Side-chain swaps in an antibody against a NifU domain protein

A glutamate on a helix, flanked by isoleucines and a methionine, marks this site on the target, a NIF system FeS cluster assembly NifU C-terminal domain-containing protein from the Terrabacteria group. The binder is an antibody Fv. Every structure and outcome here comes from comparing computed models, and none is measured.

Target sequence: MAEETIDKQIEEVLDKVRPFLKREGGDIEYIGFKDGVVYVRMVGACNGCLYADADISQGVEIILMEEVPGVIRCDASMNLPEDVMNEYLARKEKEMETPTEEPKKE

Starting antibody: VH: QVQLQESGPGLVKPSQTLSLTCTVSGDFIRFFAFNWIRQPPGKGLEYIGYIRLSESTNYNPSLKSRVTISRDTSKNQFSLKLSSVTAADTAVYYCASGNLYYWGQGTLVTVSS VL: DVVMTQTPLSLPVTLGQPASISCKSSQSLLLSKDNYYLNWFQQRPGQSPKRLISLASNRDSGVPDRFSGSGSGTDFTLKISRVEAEDVGVYYCWQRLDYSQTFGQGTKLEIK

The predicted pose of the binder on its target:
Amino acid sequence: MAEETIDKQIEEVLDKVRPFLKREGGDIEYIGFKDGVVYVRMVGACNGCLYADADISQGVEIILMEEVPGVIRCDASMNLPEDVMNEYLARKEKEMETPTEEPKKE
Amino acid sequence: QVQLQESGPGLVKPSQTLSLTCTVSGDFIRFFAFNWIRQPPGKGLEYIGYIRLSESTNYNPSLKSRVTISRDTSKNQFSLKLSSVTAADTAVYYCASGNLYYWGQGTLVTVSS
Amino acid sequence: DVVMTQTPLSLPVTLGQPASISCKSSQSLLLSKDNYYLNWFQQRPGQSPKRLISLASNRDSGVPDRFSGSGSGTDFTLKISRVEAEDVGVYYCWQRLDYSQTFGQGTKLEIK
Repeated sequence: MAEETIDKQIEEVLDKVRPFLKREGGDIEYIGFKDGVVYVRMVGACNGCLYADADISQGVEIILMEEVPGVIRCDASMNLPEDVMNEYLARKEKEMETPTEEPKKE
Repeated sequence: QVQLQESGPGLVKPSQTLSLTCTVSGDFIRFFAFNWIRQPPGKGLEYIGYIRLSESTNYNPSLKSRVTISRDTSKNQFSLKLSSVTAADTAVYYCASGNLYYWGQGTLVTVSS
Repeated sequence: DVVMTQTPLSLPVTLGQPASISCKSSQSLLLSKDNYYLNWFQQRPGQSPKRLISLASNRDSGVPDRFSGSGSGTDFTLKISRVEAEDVGVYYCWQRLDYSQTFGQGTKLEIK
């Protein structure tokens, strides 16, 4: 049996919460994982509420710690470790370099 | 505001099934793992088991053959069933969540004929 | 299963003096560097348990700073730097490995 990556385990958990977030007018973006910390960005109606983000990110933090071995914290501040930030920016740059449109597989 | 509340019969006859419900206030907490803990009068805490969002469960080995924990995230509820009870199962039963940060007030269940 | 052993089981303390409670596990509780699957709880008479500390050393919000947790591997300690009358109760350690979740026996703290 193939071992799932930590990234995939985190995304599976976030996917279960996203329908609730979207009904509330928000969303959550997975950024990266380092040293037990899951980095996310709150999107939409959730983005401008960092203090209300404390309630949502604390709830997401609890769920991730329960479901994904090795997670100790979730951080929604966008104060990213350099390597996490570099990987995220490289991923976003590659997405913007897509010729006019990519065929959607998903 | 998060609140947990245990409910169910306070008196159960031996050999029957103890059945409790934990009702949760708060929409987001429905995604948390739910735990059952019990405390016989005058004794220490005994962990019973949990159920996660993934519906993965784990039970105390000494109770595993008699315990079922289930959840209904659409109703903000989860339940404990403990079959074939005896006087040794008399205890205050707690539900807890958030890595045991949130606790209900507990409900006493007495097993007596 | 993972056995948690607390000492002492009874702890009479003079007001204003320090108190120390030990919790030893039969297996390592290591999660990651310096983080352990161990929580500490206080149960005051007639009340539900209240979590004080998670991950062995992370004090919860609203918990007085006279409470501190430390330890590593299998050996953990809860310390109260200056015991107050409101600290009377039973203290439990609890471990939460994926395959086992167990409480210690409890330590009853009393003012003498």

Numbering runs sequentially along each chain, without an antibody scheme. Each step is compared with the parent sequence, the best design up to that point.

Problem: What is the predicted binding verdict on heavy F28T, in CDR-H1?

Solution: Unfavorable, with weaker binding expected. The phenylalanine lies against target V17, F20, G59, V60 and I63, whereas the threonine variant cannot be placed reliably. A small, polar side chain probably covers this greasy patch poorly. The parent sequence stays.

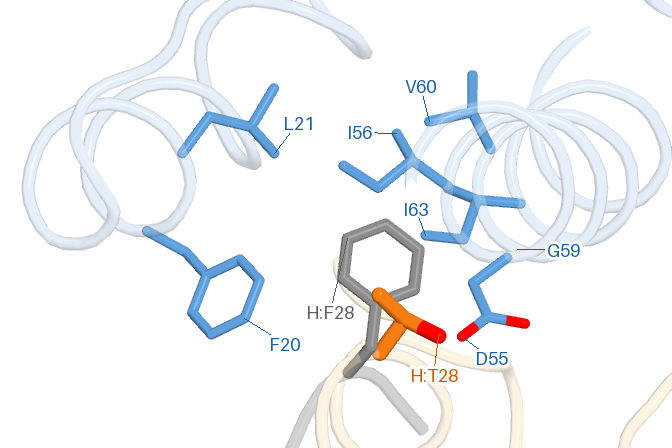
Heavy F28T, with the old side chain gray, the new one orange, and target residues including F20, V60 and I63 blue. Only one of the repeated predictions is pictured each time, with dashes for its possible hydrogen bonds; a bond that most other predictions lack is treated as absent in the text.

Problem: Is the variant with heavy F28I and light L55D, in CDR-L2, predicted to bind more strongly?

Solution: Yes, it appears to. Isoleucine keeps the contacts with target F20, G59, V60 and I63, giving up V17. Light L55 only grazes target I72, and its replacement finds no lasting partner. Elsewhere, heavy L53 gains packing against target E67, while light N35 loses target I72. This step cannot divide the credit, and both swaps enter the parent sequence.

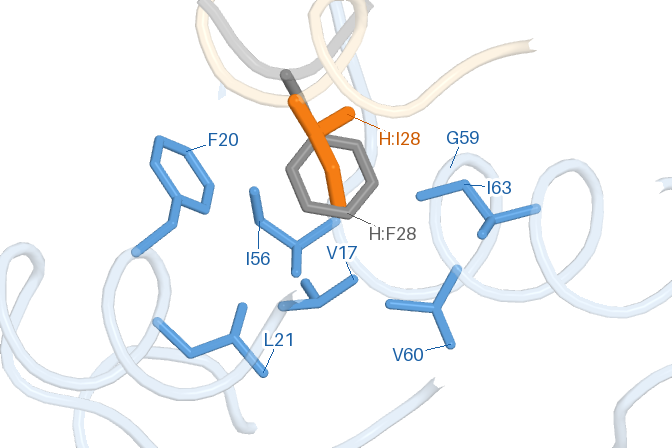
Heavy F28I beside target V17, F20, V60 and I63.

Problem: Up, down or flat: how do heavy S54Y, in CDR-H2, and heavy N99R, in CDR-H3, together affect predicted binding?

Solution: Sharply down. The serine hydrogen-bonds to target E67 through both backbone and side chain, and the asparagine brushes target E66. The variant has no trustworthy pose. Losing the serine's compact hydroxyl may matter, but either bulky newcomer could be responsible, and neither is kept.

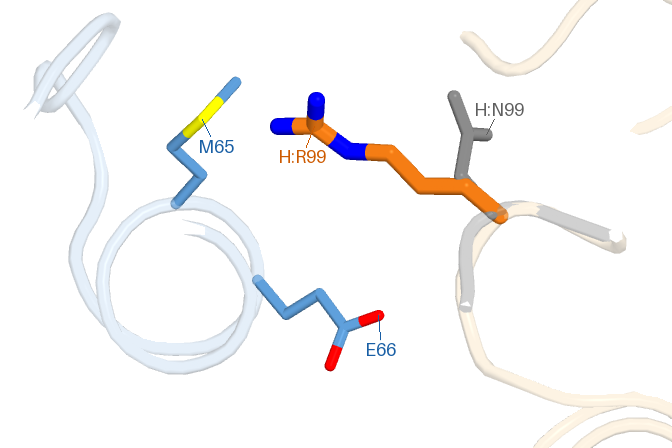
Heavy N99R, laid onto the parent's pose, near target M65 and E66.

Problem: Does heavy F31W, in CDR-H1, undermine the parent sequence's modelled binding?

Solution: Yes, severely. Phenylalanine fits against target V17, F20 and I63, while tryptophan yields no dependable arrangement. Its double ring may be too large for the space between those helical residues. Phenylalanine stays.

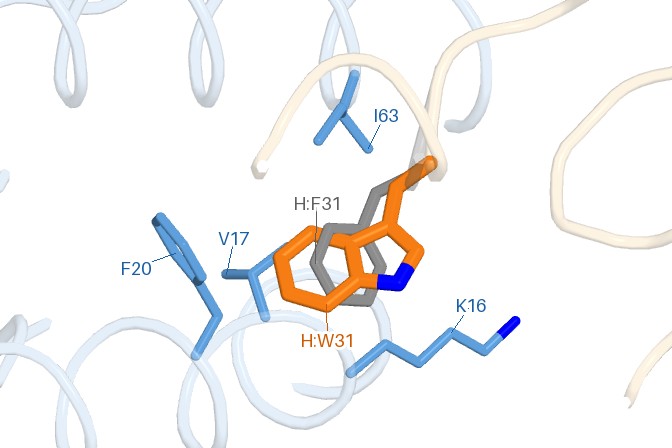
Heavy F31W among target K16, V17, F20 and I63.

Problem: What is the computed verdict on heavy N99I?

Solution: Favorable, with stronger binding predicted. Where asparagine merely skims target E66, isoleucine rests against M65 and E66, and its backbone hydrogen-bonds to E66. Light L31 also picks up contact with target G70, and light Y37 bonds to that glycine's backbone. A nonpolar side chain plausibly suits the methionine and settles the loop. The swap is carried forward.

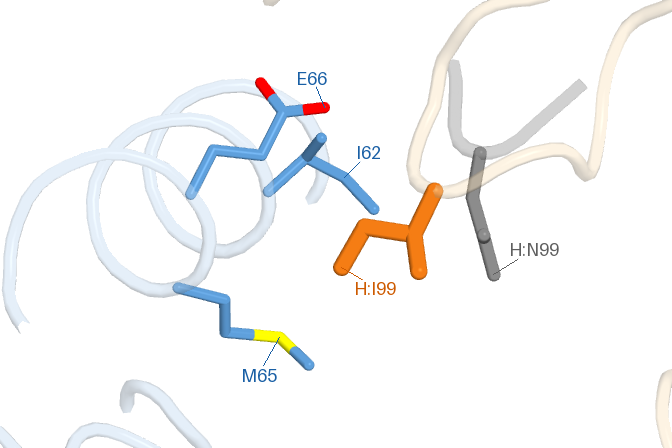
Heavy N99I beside target I62, M65 and E66.

Problem: Is the heavy I28V variant predicted to bind more strongly?

Solution: No, it appears to bind far more weakly. Isoleucine spans target F20, G59 and I63, but valine reaches only F20, and the antibody sits differently. Valine is just one carbon smaller, which suggests that reach matters here as well as hydrophobicity. Isoleucine remains.

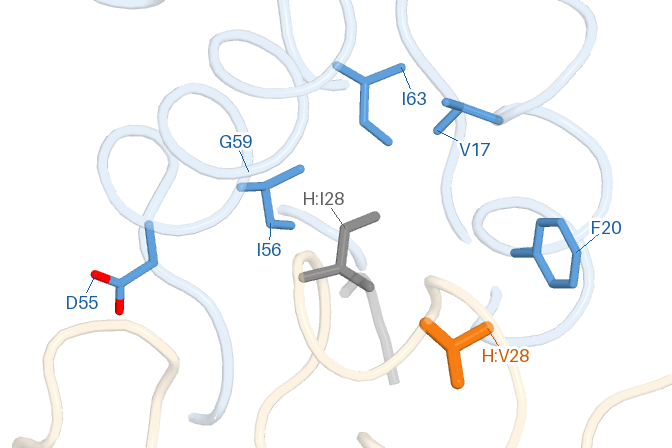
Heavy I28V with target F20, G59 and I63.

Problem: Up, down or flat: where does predicted binding go with heavy L53N, in CDR-H2, plus light R96S, in CDR-L3?

Solution: Far down. The leucine leans on target K16 and makes a backbone hydrogen bond to E67, while the arginine has only a glancing contact with target M65. No convincing pose emerges for the variant. Both swaps remove hydrocarbon surface, but their effects cannot be separated, and both are dropped.

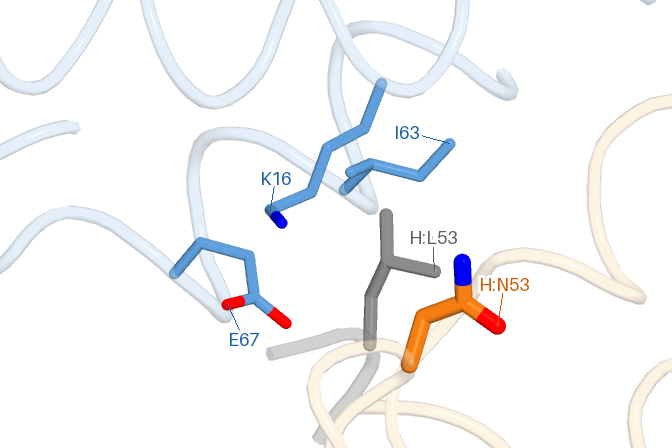
Heavy L53N, laid onto the parent's pose, near target K16, I63 and E67.

Problem: Does heavy I28F undermine what the parent sequence is predicted to do well?

Solution: Yes, it does. The returning ring touches target V17, F20, L21, G59 and V60, but loses I63 in an altered pose, so a wider footprint need not be a better fit. Since light D55 is present in both designs, this step supports a benefit from isoleucine itself, which is retained.

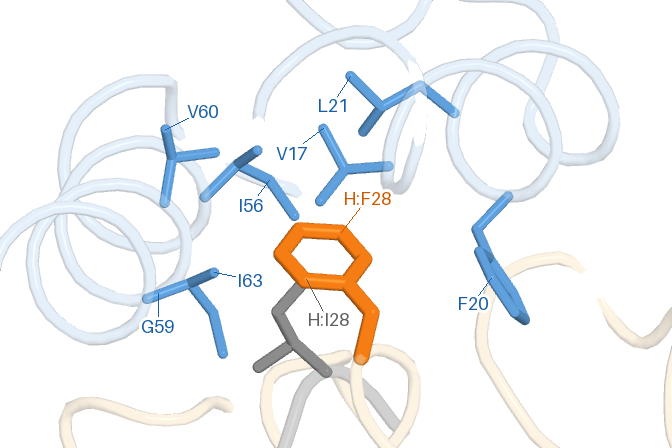
Heavy I28F among target V17, F20, L21, V60 and I63.

Problem: What is the modelled verdict on light R96N?

Solution: Strongly unfavorable, with much weaker binding expected. Arginine hardly meets target M65, yet with asparagine the antibody adopts another pose, in which this position grazes target G48. Such faint contacts do not explain the loss. The parent sequence is unchanged.

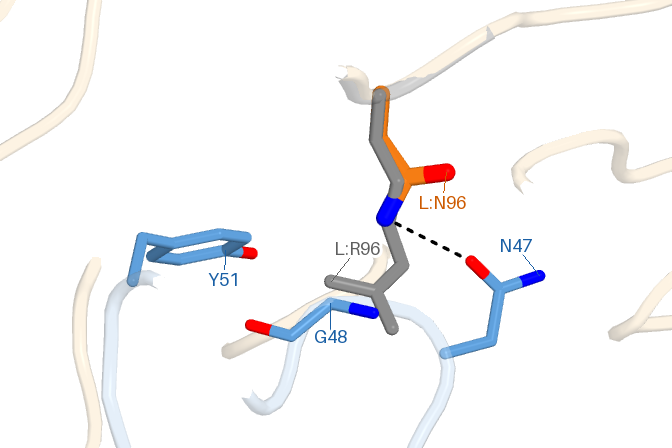
Light R96N, with the old binder laid onto the new pose, near target N47, G48 and Y51.

Problem: Is heavy F32H, in CDR-H1, predicted to strengthen binding?

Solution: No, it appears to weaken it. Phenylalanine covers target G59, I62 and I63. Histidine keeps both isoleucines and hydrogen-bonds to the G59 backbone, but the bonds from heavy I99 to target E66 and from light Y37 to target G70 disappear. The new bond apparently does not repay those losses and a more polar ring on a nonpolar surface. The swap is set aside.

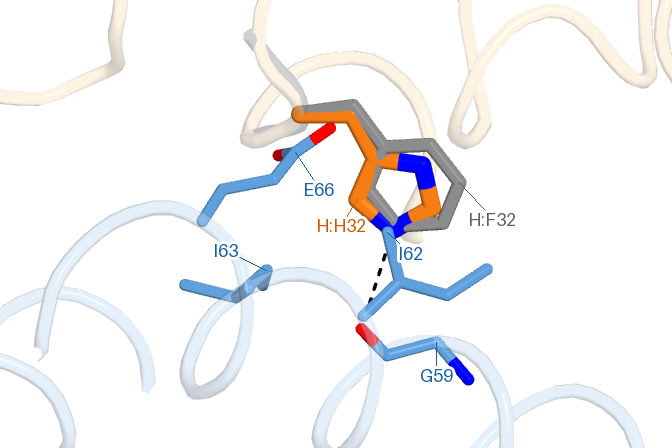
Heavy F32H against target G59, I62, I63 and E66.

Problem: Up, down or flat: how does light L31I, in CDR-L1, affect computed binding?

Solution: Up. Both side chains lie against G70 and I72 in a target loop, so the contacts alone leave the gain unexplained. Branching nearer the backbone may give a snugger fit. The swap joins the parent sequence.

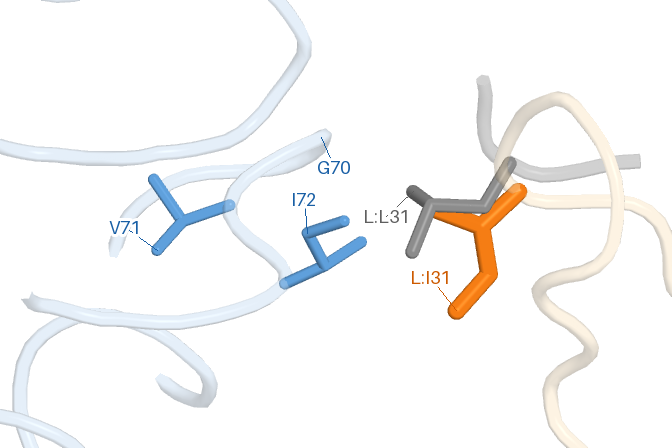
Light L31I beside target G70, V71 and I72.

Problem: Does heavy I99A undermine the parent sequence's predicted hold on the target?

Solution: Yes, by a wide margin. Alanine preserves the backbone hydrogen bond to target E66 but gives up the packing against M65 and E66. That points to the side chain's bulk as the valuable feature, and isoleucine stays.

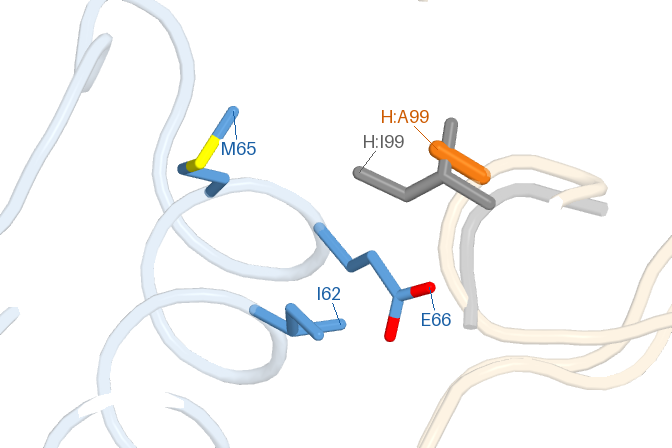
Heavy I99A near target I62, M65 and E66.

Problem: What is the predicted verdict on heavy F31Y together with light N35Y, in CDR-L1?

Solution: Indifferent, with no real change expected. Heavy Y31 meets target F20 and I63, as phenylalanine does in the current parent. Light N35 is by now back against target I72, and tyrosine keeps that contact. Both rings seem tolerated, at least as a pair, but neither is adopted.

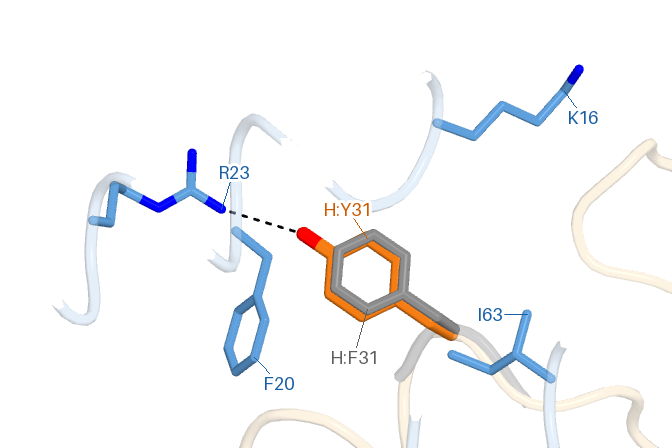
Heavy F31Y with target K16, F20, R23 and I63.

Problem: Is the light N35F variant predicted to bind more strongly?

Solution: No, it appears comparable. Phenylalanine rests on target I72 just as asparagine does, and heavy L53 adds a contact with target E67. The extra nonpolar surface probably finds little more to cover. The parent sequence stands.

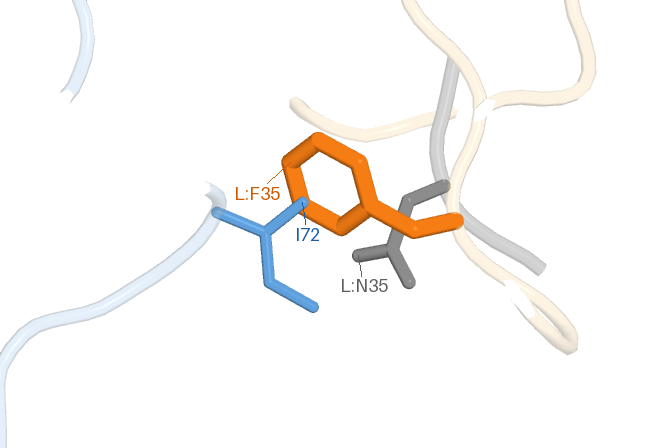
Light N35F beside target I72.

Problem: Up, down or flat: what does heavy L53D do to modelled binding?

Solution: Steeply down. Leucine lies along target K16 with its backbone bonded to E67, while the aspartate variant settles into no reliable pose. An acid might seem a good partner for lysine, but it probably sacrifices nonpolar packing and brings negative charge close to E67. Leucine is kept.

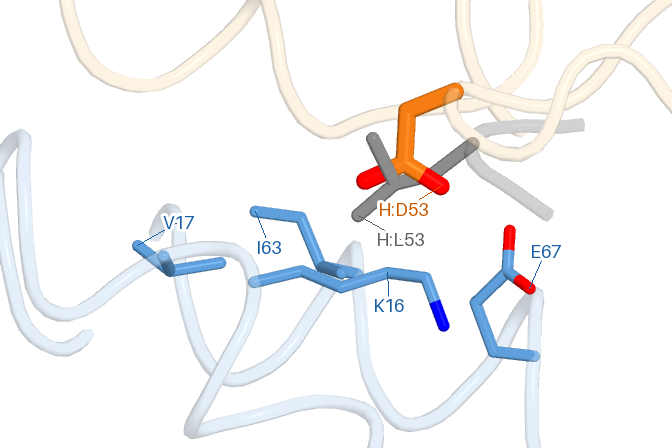
Heavy L53D, laid onto the parent's pose, near target K16, V17, I63 and E67.

The best design overall carries heavy F28I and N99I with light L31I and L55D. It is predicted to bind far better than the start, and its interface is modelled with moderate confidence.

Final antibody: VH: QVQLQESGPGLVKPSQTLSLTCTVSGDIIRFFAFNWIRQPPGKGLEYIGYIRLSESTNYNPSLKSRVTISRDTSKNQFSLKLSSVTAADTAVYYCASGILYYWGQGTLVTVSS VL: DVVMTQTPLSLPVTLGQPASISCKSSQSLLISKDNYYLNWFQQRPGQSPKRLISDASNRDSGVPDRFSGSGSGTDFTLKISRVEAEDVGVYYCWQRLDYSQTFGQGTKLEIK

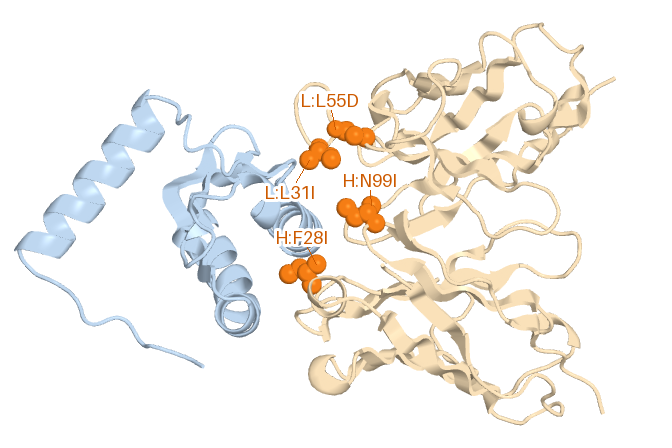
The whole final complex, with the target pale blue, the binder pale orange, and side chains that differ from the start as orange spheres.

The predictions favor closely sized nonpolar side chains over the target patch formed by F20, G59, I62 and I63. Heavy position 28 does best with isoleucine, ahead of phenylalanine, valine or threonine. Heavy 31 suits a single aromatic ring, and heavy 32 prefers phenylalanine to histidine.

Around target E66 and E67, the favored design keeps hydrogen bonds from heavy A33, R52, L53, S54 and I99, with heavy I99 also covering target M65 and heavy L53 lying on target K16. At the target's G70 and I72, the models prefer isoleucine at light 31, while light 35 accepts asparagine or a ring.

The predictions argue against tryptophan at heavy 31, alanine at heavy 99, aspartate at heavy 53, and the pairing of heavy S54Y with N99R. They also favor keeping light R96, however little of the target it appears to touch.